Student: The target is a family IA HAD hydrolase from Pseudomonas: MRYQLVIFDFDGTLADSFPFFLESLDTLAQAHRFNRYDPADFDRIRSYDTRQLLRYFDIPLWKIPRVAHHFQRLMAHGGHTIHPFEGVPAMLETLHQAGIQLALVTSNSLENVECILGQSARYLDHVECNAPLLGKSSRLKQVVAHCNVSPDATICIGDELRDIQAARKTGIACGAVSWGYASPEALRRAGPDYLFERLDAITYTLVSHPTTELA
The starting design is a 94-residue minibinder: SLDFEGLSPDSLAANIMLDIFQIYEDVADDFEEELEEVETEEDLEDVDDLLEFFESLLRFLNNNKRYFRGDDAEFIGIAEDELRRMIRYIRRFR

Predicted starting complex, target first:
């Protein structure tokens, strides 16, 4: 097998967090008096950068700390109601049984990760929770060193452009998943080593056919 | 308001604070123009909270410099410079 370590992002990659985020947006918009999203805009806003998102929601710069702190409280209280994407427990088991080390780097809490994954959390060899977005490449380097695996034998799998950028800065392979927050078009333009359109493509690529490209 | 005195660099609060600051770095070029759109007394209270947040973050970064190495240390230095600029502008506005 080409890869001995897989480092996953959590929200939008393993955890279907988007419904919770949308519900939270309605609560936050009401509490802090910014625009509600229009469901007709869903596909378009998935490609927005931070500046475009703030403009779309009409969130003034000075409200950001209060809004972000409120969202963190919503996630801490209700984030355990998030479900994994269908097939994630079976995928984690299959990769584990193939002898691949599994790590997680997430801004989410350990409590939520354990609650959402349930018994499947036991397949994770290393978990970095409450990780900041700033310095993600440094956290990836720390995980690689901790697991005692070569960067050449490591792949990071995530759903956003920042995951691809962090993996590249770290010198490890990157796989992008198309079912999360970032649009497939944006992910494809960023040029990940792999673009996975279905969950079973991950196990197919990493266990059965490690060097056969799908891109 | 948030008080970050005495926090470790690995604490949940420190990590949330750094995530929030990343948002400001994404929009730093327009920061001063955005603040000139403040209109209400409630907005002014939010601006005061923002000032306290930036001041607490700056103190946190200064107190914990030894925990940031290599590329992270350089990035943190840039972040401190941006924080000082934003704080100075808010104080003149305020």
Where do they meet?

Tutor: The binder's first two helices cover a helical patch around the target's Leu61, Trp62 and Pro65, and the first also reaches the target loop from Asn130 to Leu134. All structures and outcomes here come from computation, not experiment. Each step edits the parent, the best design so far.

Student: The first step is Tyr24→Trp. This first-helix tyrosine lies against the target's Leu61, Ile64 and Pro65, and hydrogen-bonds to Leu61's backbone. What happens?

Tutor: The prediction is essentially unchanged, so the parent stays. Tryptophan keeps those neighbours without the hydrogen bond, suggesting that a broad ring matters more than the hydroxyl.

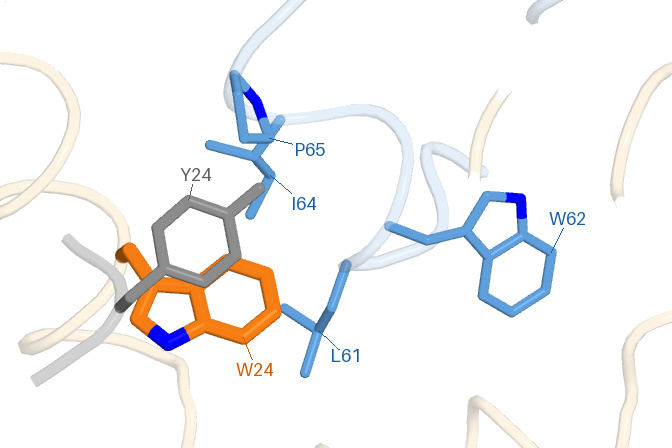
Tyr24→Trp, with the old side chain gray, the new one orange, and the target's Leu61, Trp62, Ile64 and Pro65 blue. Throughout, dashed lines are the polar contacts of just the one model drawn; the text goes by what most predictions agree on, which may be fewer bonds.

Student: What about Ile23→Met, where isoleucine touches the target's Thr50 and Ile64?

Tutor: That is a predicted loss. The binder's placement becomes uncertain; perhaps flexible methionine fills this space less firmly than branched isoleucine.

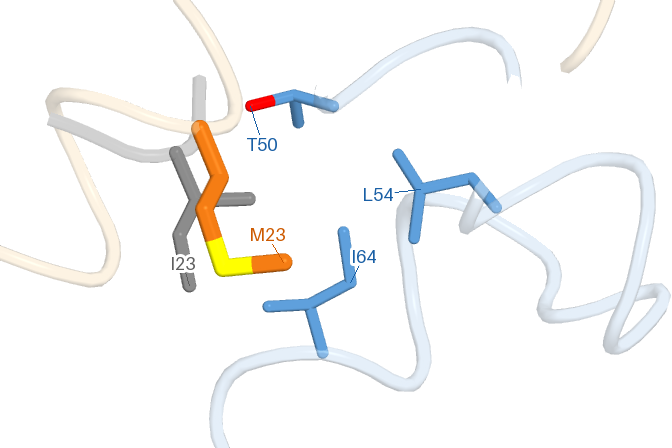
Ile23→Met beside the target's Thr50, Leu54 and Ile64.

Student: In the second helix, Val47→Tyr replaces a valine resting on the target's Trp62.

Tutor: A large predicted loss follows, with no reliable docking. Tyrosine is probably too bulky to fit against the tryptophan.

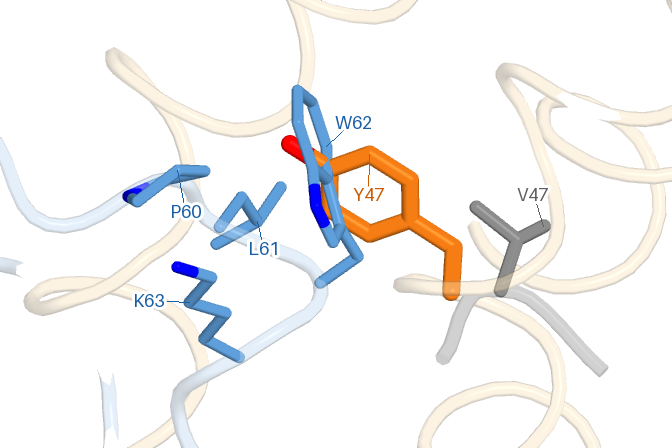
Val47→Tyr overlaid on the parent's pose, near the target's Leu61, Trp62 and Lys63.

Student: And Tyr24→Val with Asp43→Val? The tyrosine covers the target's Leu61 patch, while the aspartate touches and hydrogen-bonds to its Trp62.

Tutor: Together they bring a large predicted loss. No trustworthy complex emerges. Valine supplies neither a ring nor a side-chain hydrogen bond, so either edit could be responsible.

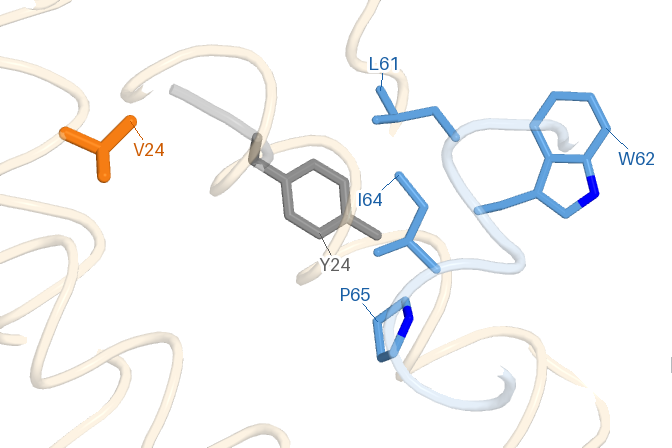
Tyr24→Val overlaid on the parent's pose, near the target's Leu61, Ile64 and Pro65.

Student: How about Asp46→Asn with Val47→Lys? Both old residues touch the target's Trp62, and the aspartate forms a salt bridge with its Arg66.

Tutor: The predicted loss is large, and the binding geometry is unresolved. Neutralizing the aspartate and putting a charge against the tryptophan may each contribute.

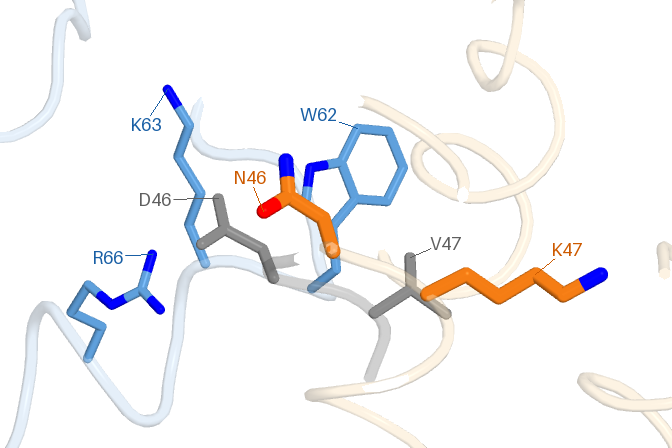
Asp46→Asn and Val47→Lys overlaid on the parent's pose, near the target's Trp62, Lys63 and Arg66.

Student: Asp46→Thr changes only that partner of the target's Trp62 and Arg66. How does it fare?

Tutor: It gives a large predicted loss by itself, without a dependable pose. Threonine cannot form the salt bridge, and its branching may also unsettle the helix.

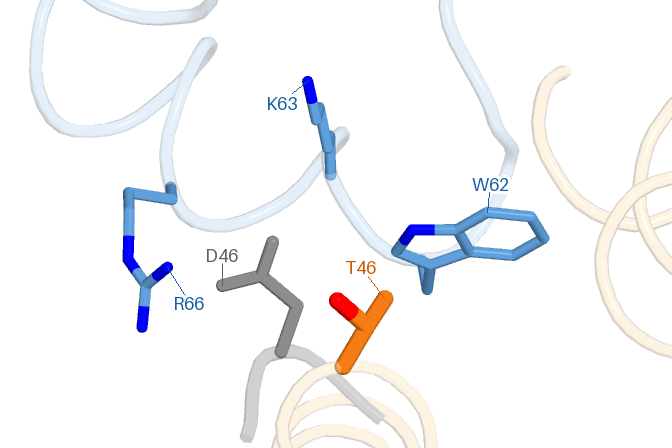
Asp46→Thr overlaid on the parent's pose, near the target's Trp62, Lys63 and Arg66.

Student: Next come Leu35→Tyr and Glu42→Leu. The leucine grazes the target's Trp62, and the glutamate has no consistent partner.

Tutor: The result is a large predicted loss, and the binder cannot be placed reliably. Such sparse contacts don't explain it; the edits might disturb the binder's own fold.

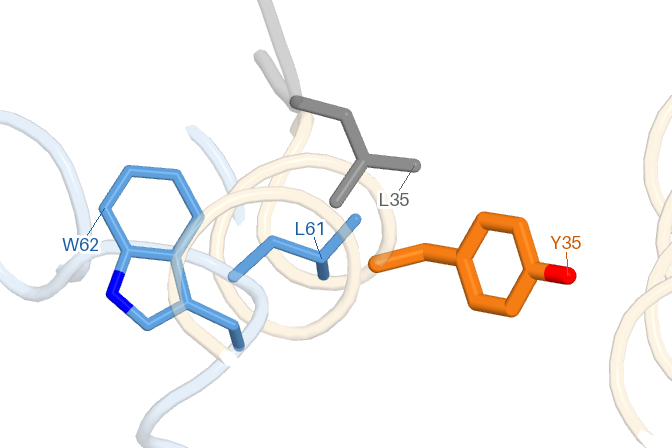
Leu35→Tyr overlaid on the parent's pose, near the target's Leu61 and Trp62.

Student: What of Tyr24→His with Glu34→Tyr? Both old side chains lean on the target's Leu61.

Tutor: This pair shows a large predicted loss, leaving no credible arrangement to inspect. Smaller, more polar histidine may cover the hydrophobic patch poorly, though its effect isn't isolated.

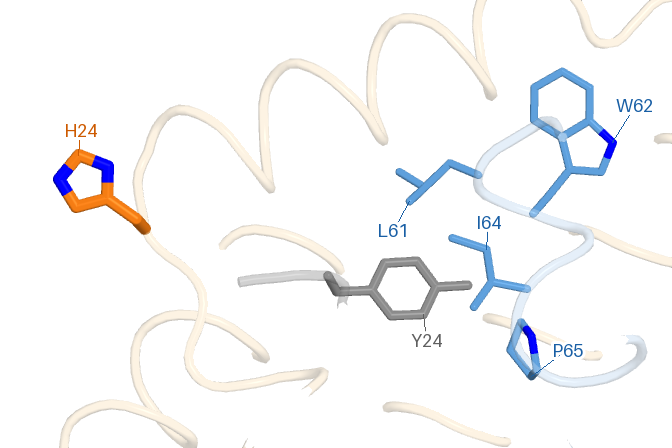
Tyr24→His overlaid on the parent's pose, near the target's Leu61, Ile64 and Pro65.

Student: Leu2→Ala trims a residue in the binder's opening loop that just brushes the target's His69.

Tutor: It comes out about level, and the parent is kept. Alanine makes no lasting target contact, while the binder's Asp10 picks up a salt bridge to the target's Arg139. The leucine seems to contribute little.

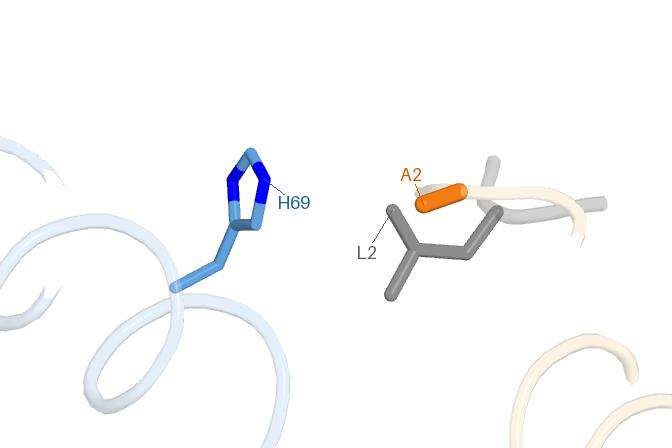
Leu2→Ala beside the target's His69.

Student: Now Leu12→Tyr with Asn15→Ser, early in the first helix. The leucine skims the target's Gln72 and Asn130; the asparagine hydrogen-bonds to Asn130's backbone and touches the target's Pro132.

Tutor: That is a predicted gain, and both edits enter the parent. Tyr12 hydrogen-bonds to the target's Gln72 and rests on its Asn130, while Ser15 fits against Asn130 and Pro132. Tyrosine's reach and serine's compactness may suit this polar edge, but this step cannot divide the credit.

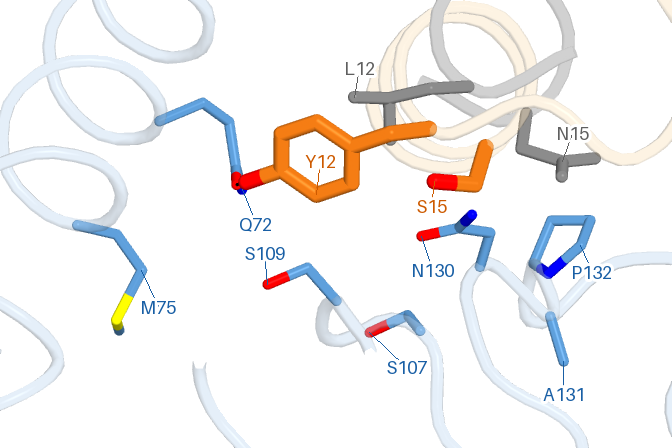
Leu12→Tyr and Asn15→Ser among the target's Gln72, Ser107, Asn130 and Pro132.

Student: What does Leu50→Ile do? This second-helix leucine contacts the target's Trp62 and Pro65.

Tutor: It causes a large predicted loss. Isoleucine keeps Pro65 but leaves Trp62, which also loses its hydrogen bond to the binder's Asp43. Moving the branch toward the backbone apparently spoils the fit, even at equal size.

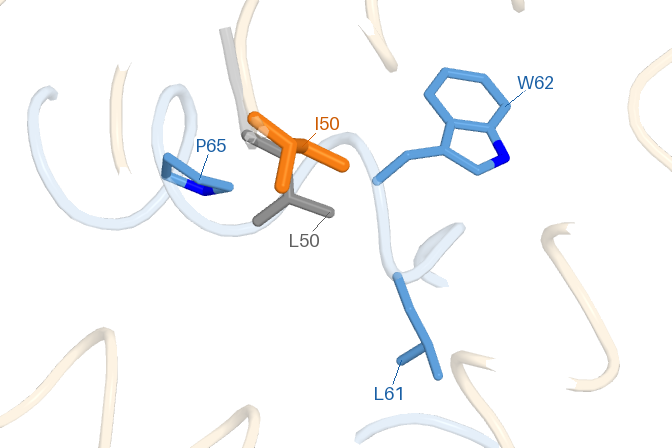
Leu50→Ile beside the target's Leu61, Trp62 and Pro65.

Student: And Tyr24→Arg with Glu37→Tyr? The old tyrosine sits on the target's Leu61, Ile64 and Pro65; the glutamate scarcely reaches its Trp62.

Tutor: A loss is predicted. The binder shifts, Arg24 finds no steady partner, and Tyr37 remains marginal to Trp62. A charge probably suits the hydrophobic patch badly, although both edits may matter.

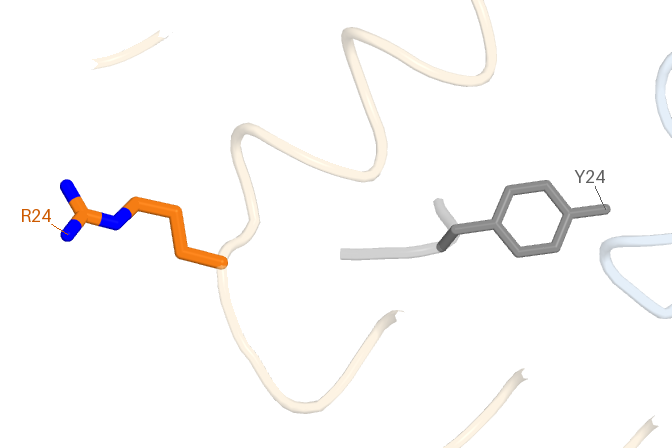
Tyr24→Arg with the parent overlaid on the new pose, and no target residue near enough to draw.

Student: Asp26→Glu lengthens a first-helix side chain that touches and hydrogen-bonds to the target's Thr50.

Tutor: It registers as a predicted loss. Glutamate keeps those contacts and adds a salt bridge to the target's Arg162, so the contacts don't explain the result.

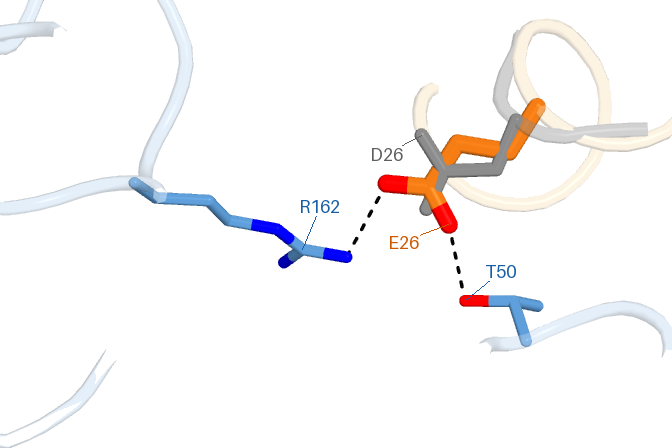
Asp26→Glu beside the target's Thr50 and Arg162.

Student: How about Tyr12→Lys, where tyrosine bonds to the target's Gln72 and lies on its Asn130?

Tutor: The prediction is a loss. Lysine still touches Asn130 but drops the Gln72 bond, and the binder's Ser15 slips off Asn130. A rigid ring may hold this end of the helix in place better than a flexible chain.

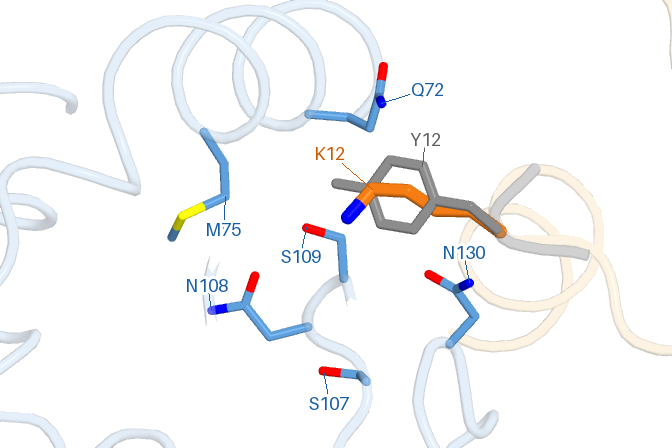
Tyr12→Lys among the target's Gln72, Asn108, Ser109 and Asn130.

Student: Then Asp19→Asn? This first-helix aspartate touches the target's Pro132 and hydrogen-bonds to the backbone of its Leu133.

Tutor: A predicted gain makes this the new parent. Asn19 keeps those contacts, settles against Leu133 and hydrogen-bonds to the target's Ser107. The binder's Ser15 now bonds to Ser107's backbone, and its Tyr12 trades the target's Gln72 and Asn130 for Asn108. An amide can donate hydrogen bonds as well as accept them, and is probably easier to bury here than a charge.

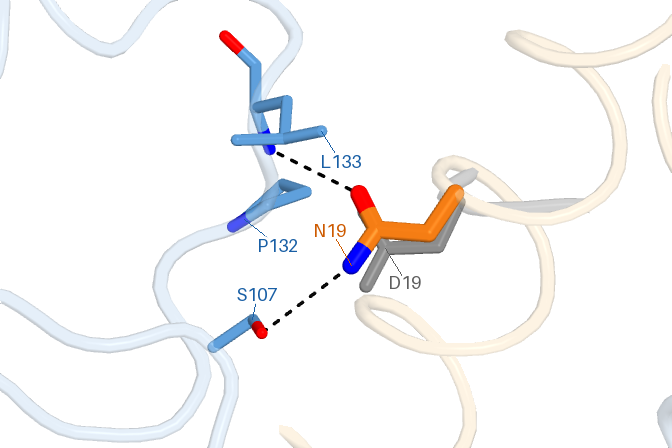
Asp19→Asn beside the target's Ser107, Pro132 and Leu133.

Student: What about Ser15→Asn with Ile16→His? The serine meets the target's Ser107, Asn130 and Pro132, and the isoleucine its Gln72.

Tutor: They yield a predicted loss. Asn15 bonds to Asn130's backbone instead of Ser107's, His16 stays on Gln72, and the binder's Tyr12 leaves the target's Asn108 and Ser109. The larger asparagine may undo the parent's arrangement, but histidine could share the blame.

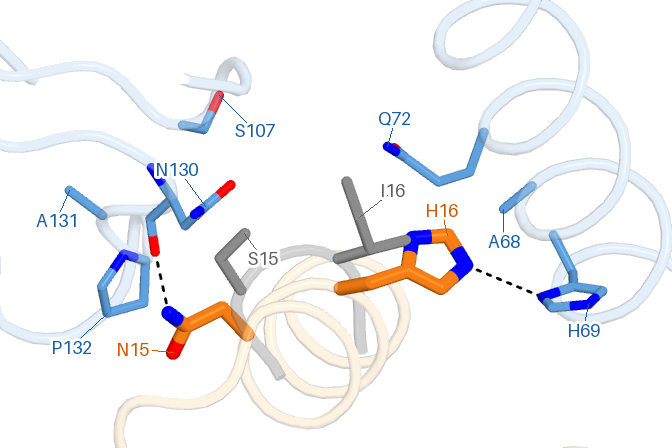
Ser15→Asn and Ile16→His among the target's Gln72, Ser107, Asn130 and Pro132.

Student: Consider Asp26→Arg with Asp29→Thr. Asp26 now bridges to the target's Arg162 besides bonding to its Thr50, and Asp29 lightly touches the target's Arg51.

Tutor: Here the predicted loss is large, with no convincing placement. Removing acids and adding a positive charge near the target's arginines plausibly turns attraction into repulsion.

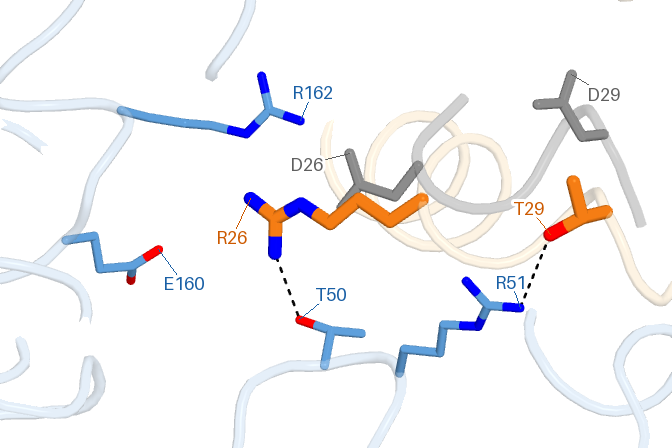
Asp26→Arg and Asp29→Thr overlaid on the parent's pose, near the target's Thr50, Arg51 and Arg162.

Student: And Ser15→Asn with Asp46→Glu? The serine bonds to the target's Ser107 backbone; the aspartate meets the target's Trp62 and Arg66.

Tutor: That combination is a large predicted loss. Glu46 keeps Trp62 and the Arg66 salt bridge and also reaches the target's Lys63. Asn15 retains only the target's Pro132, and the binder's Asn19 loses its bond to Ser107. Disruption at these loops is a likely cause, though glutamate's extra length may also cost something.

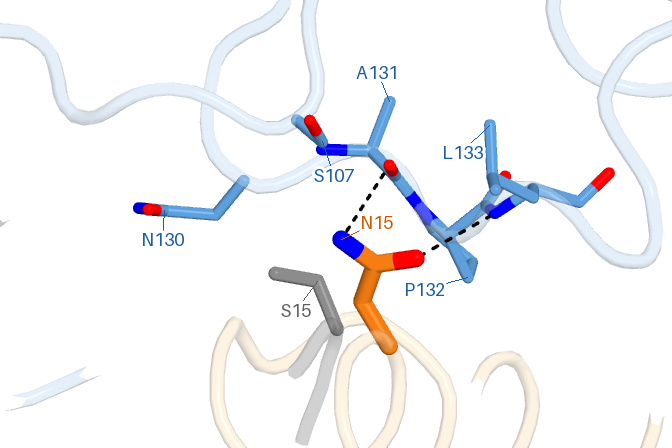
Ser15→Asn among the target's Ser107, Asn130, Pro132 and Leu133.

Student: Which design comes out best?

Tutor: The one carrying Leu12→Tyr, Asn15→Ser and Asp19→Asn, a large predicted gain over the start, with a confidently modelled interface: SLDFEGLSPDSYAASIMLNIFQIYEDVADDFEEELEEVETEEDLEDVDDLLEFFESLLRFLNNNKRYFRGDDAEFIGIAEDELRRMIRYIRRFR

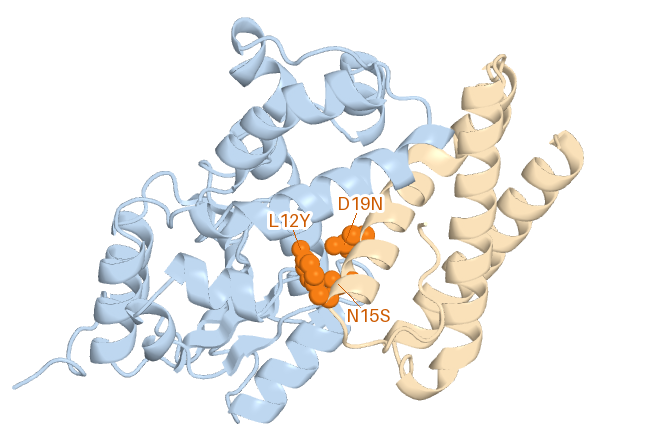
The final complex, with the target pale blue, the binder pale orange, and side chains that differ from the start as orange spheres.

Student: So what does this target want from a binder?

Tutor: Around the target's Leu61, Trp62, Ile64 and Pro65, the predictions favor closely fitted hydrophobic side chains: the binder's Ile23, Val47 and Leu50, plus a large aromatic at 24. They favor short acids along the rim, with the binder's Asp46 facing the target's Arg66, and its Asp26 facing the target's Thr50 and Arg162. Toward the target loops around Ser107 and Pro132, they prefer uncharged polar residues: tyrosine at 12, asparagine at 19 and probably a small serine at 15, which is never edited alone.

They argue against added bulk or altered branching beside the target's Trp62, against lengthening the binder's Asp26 or removing its Asp46 charge, and against lysine at 12. Positive charges at binder positions 24, 26 and 47 also look unfavorable, though that evidence comes only from paired edits.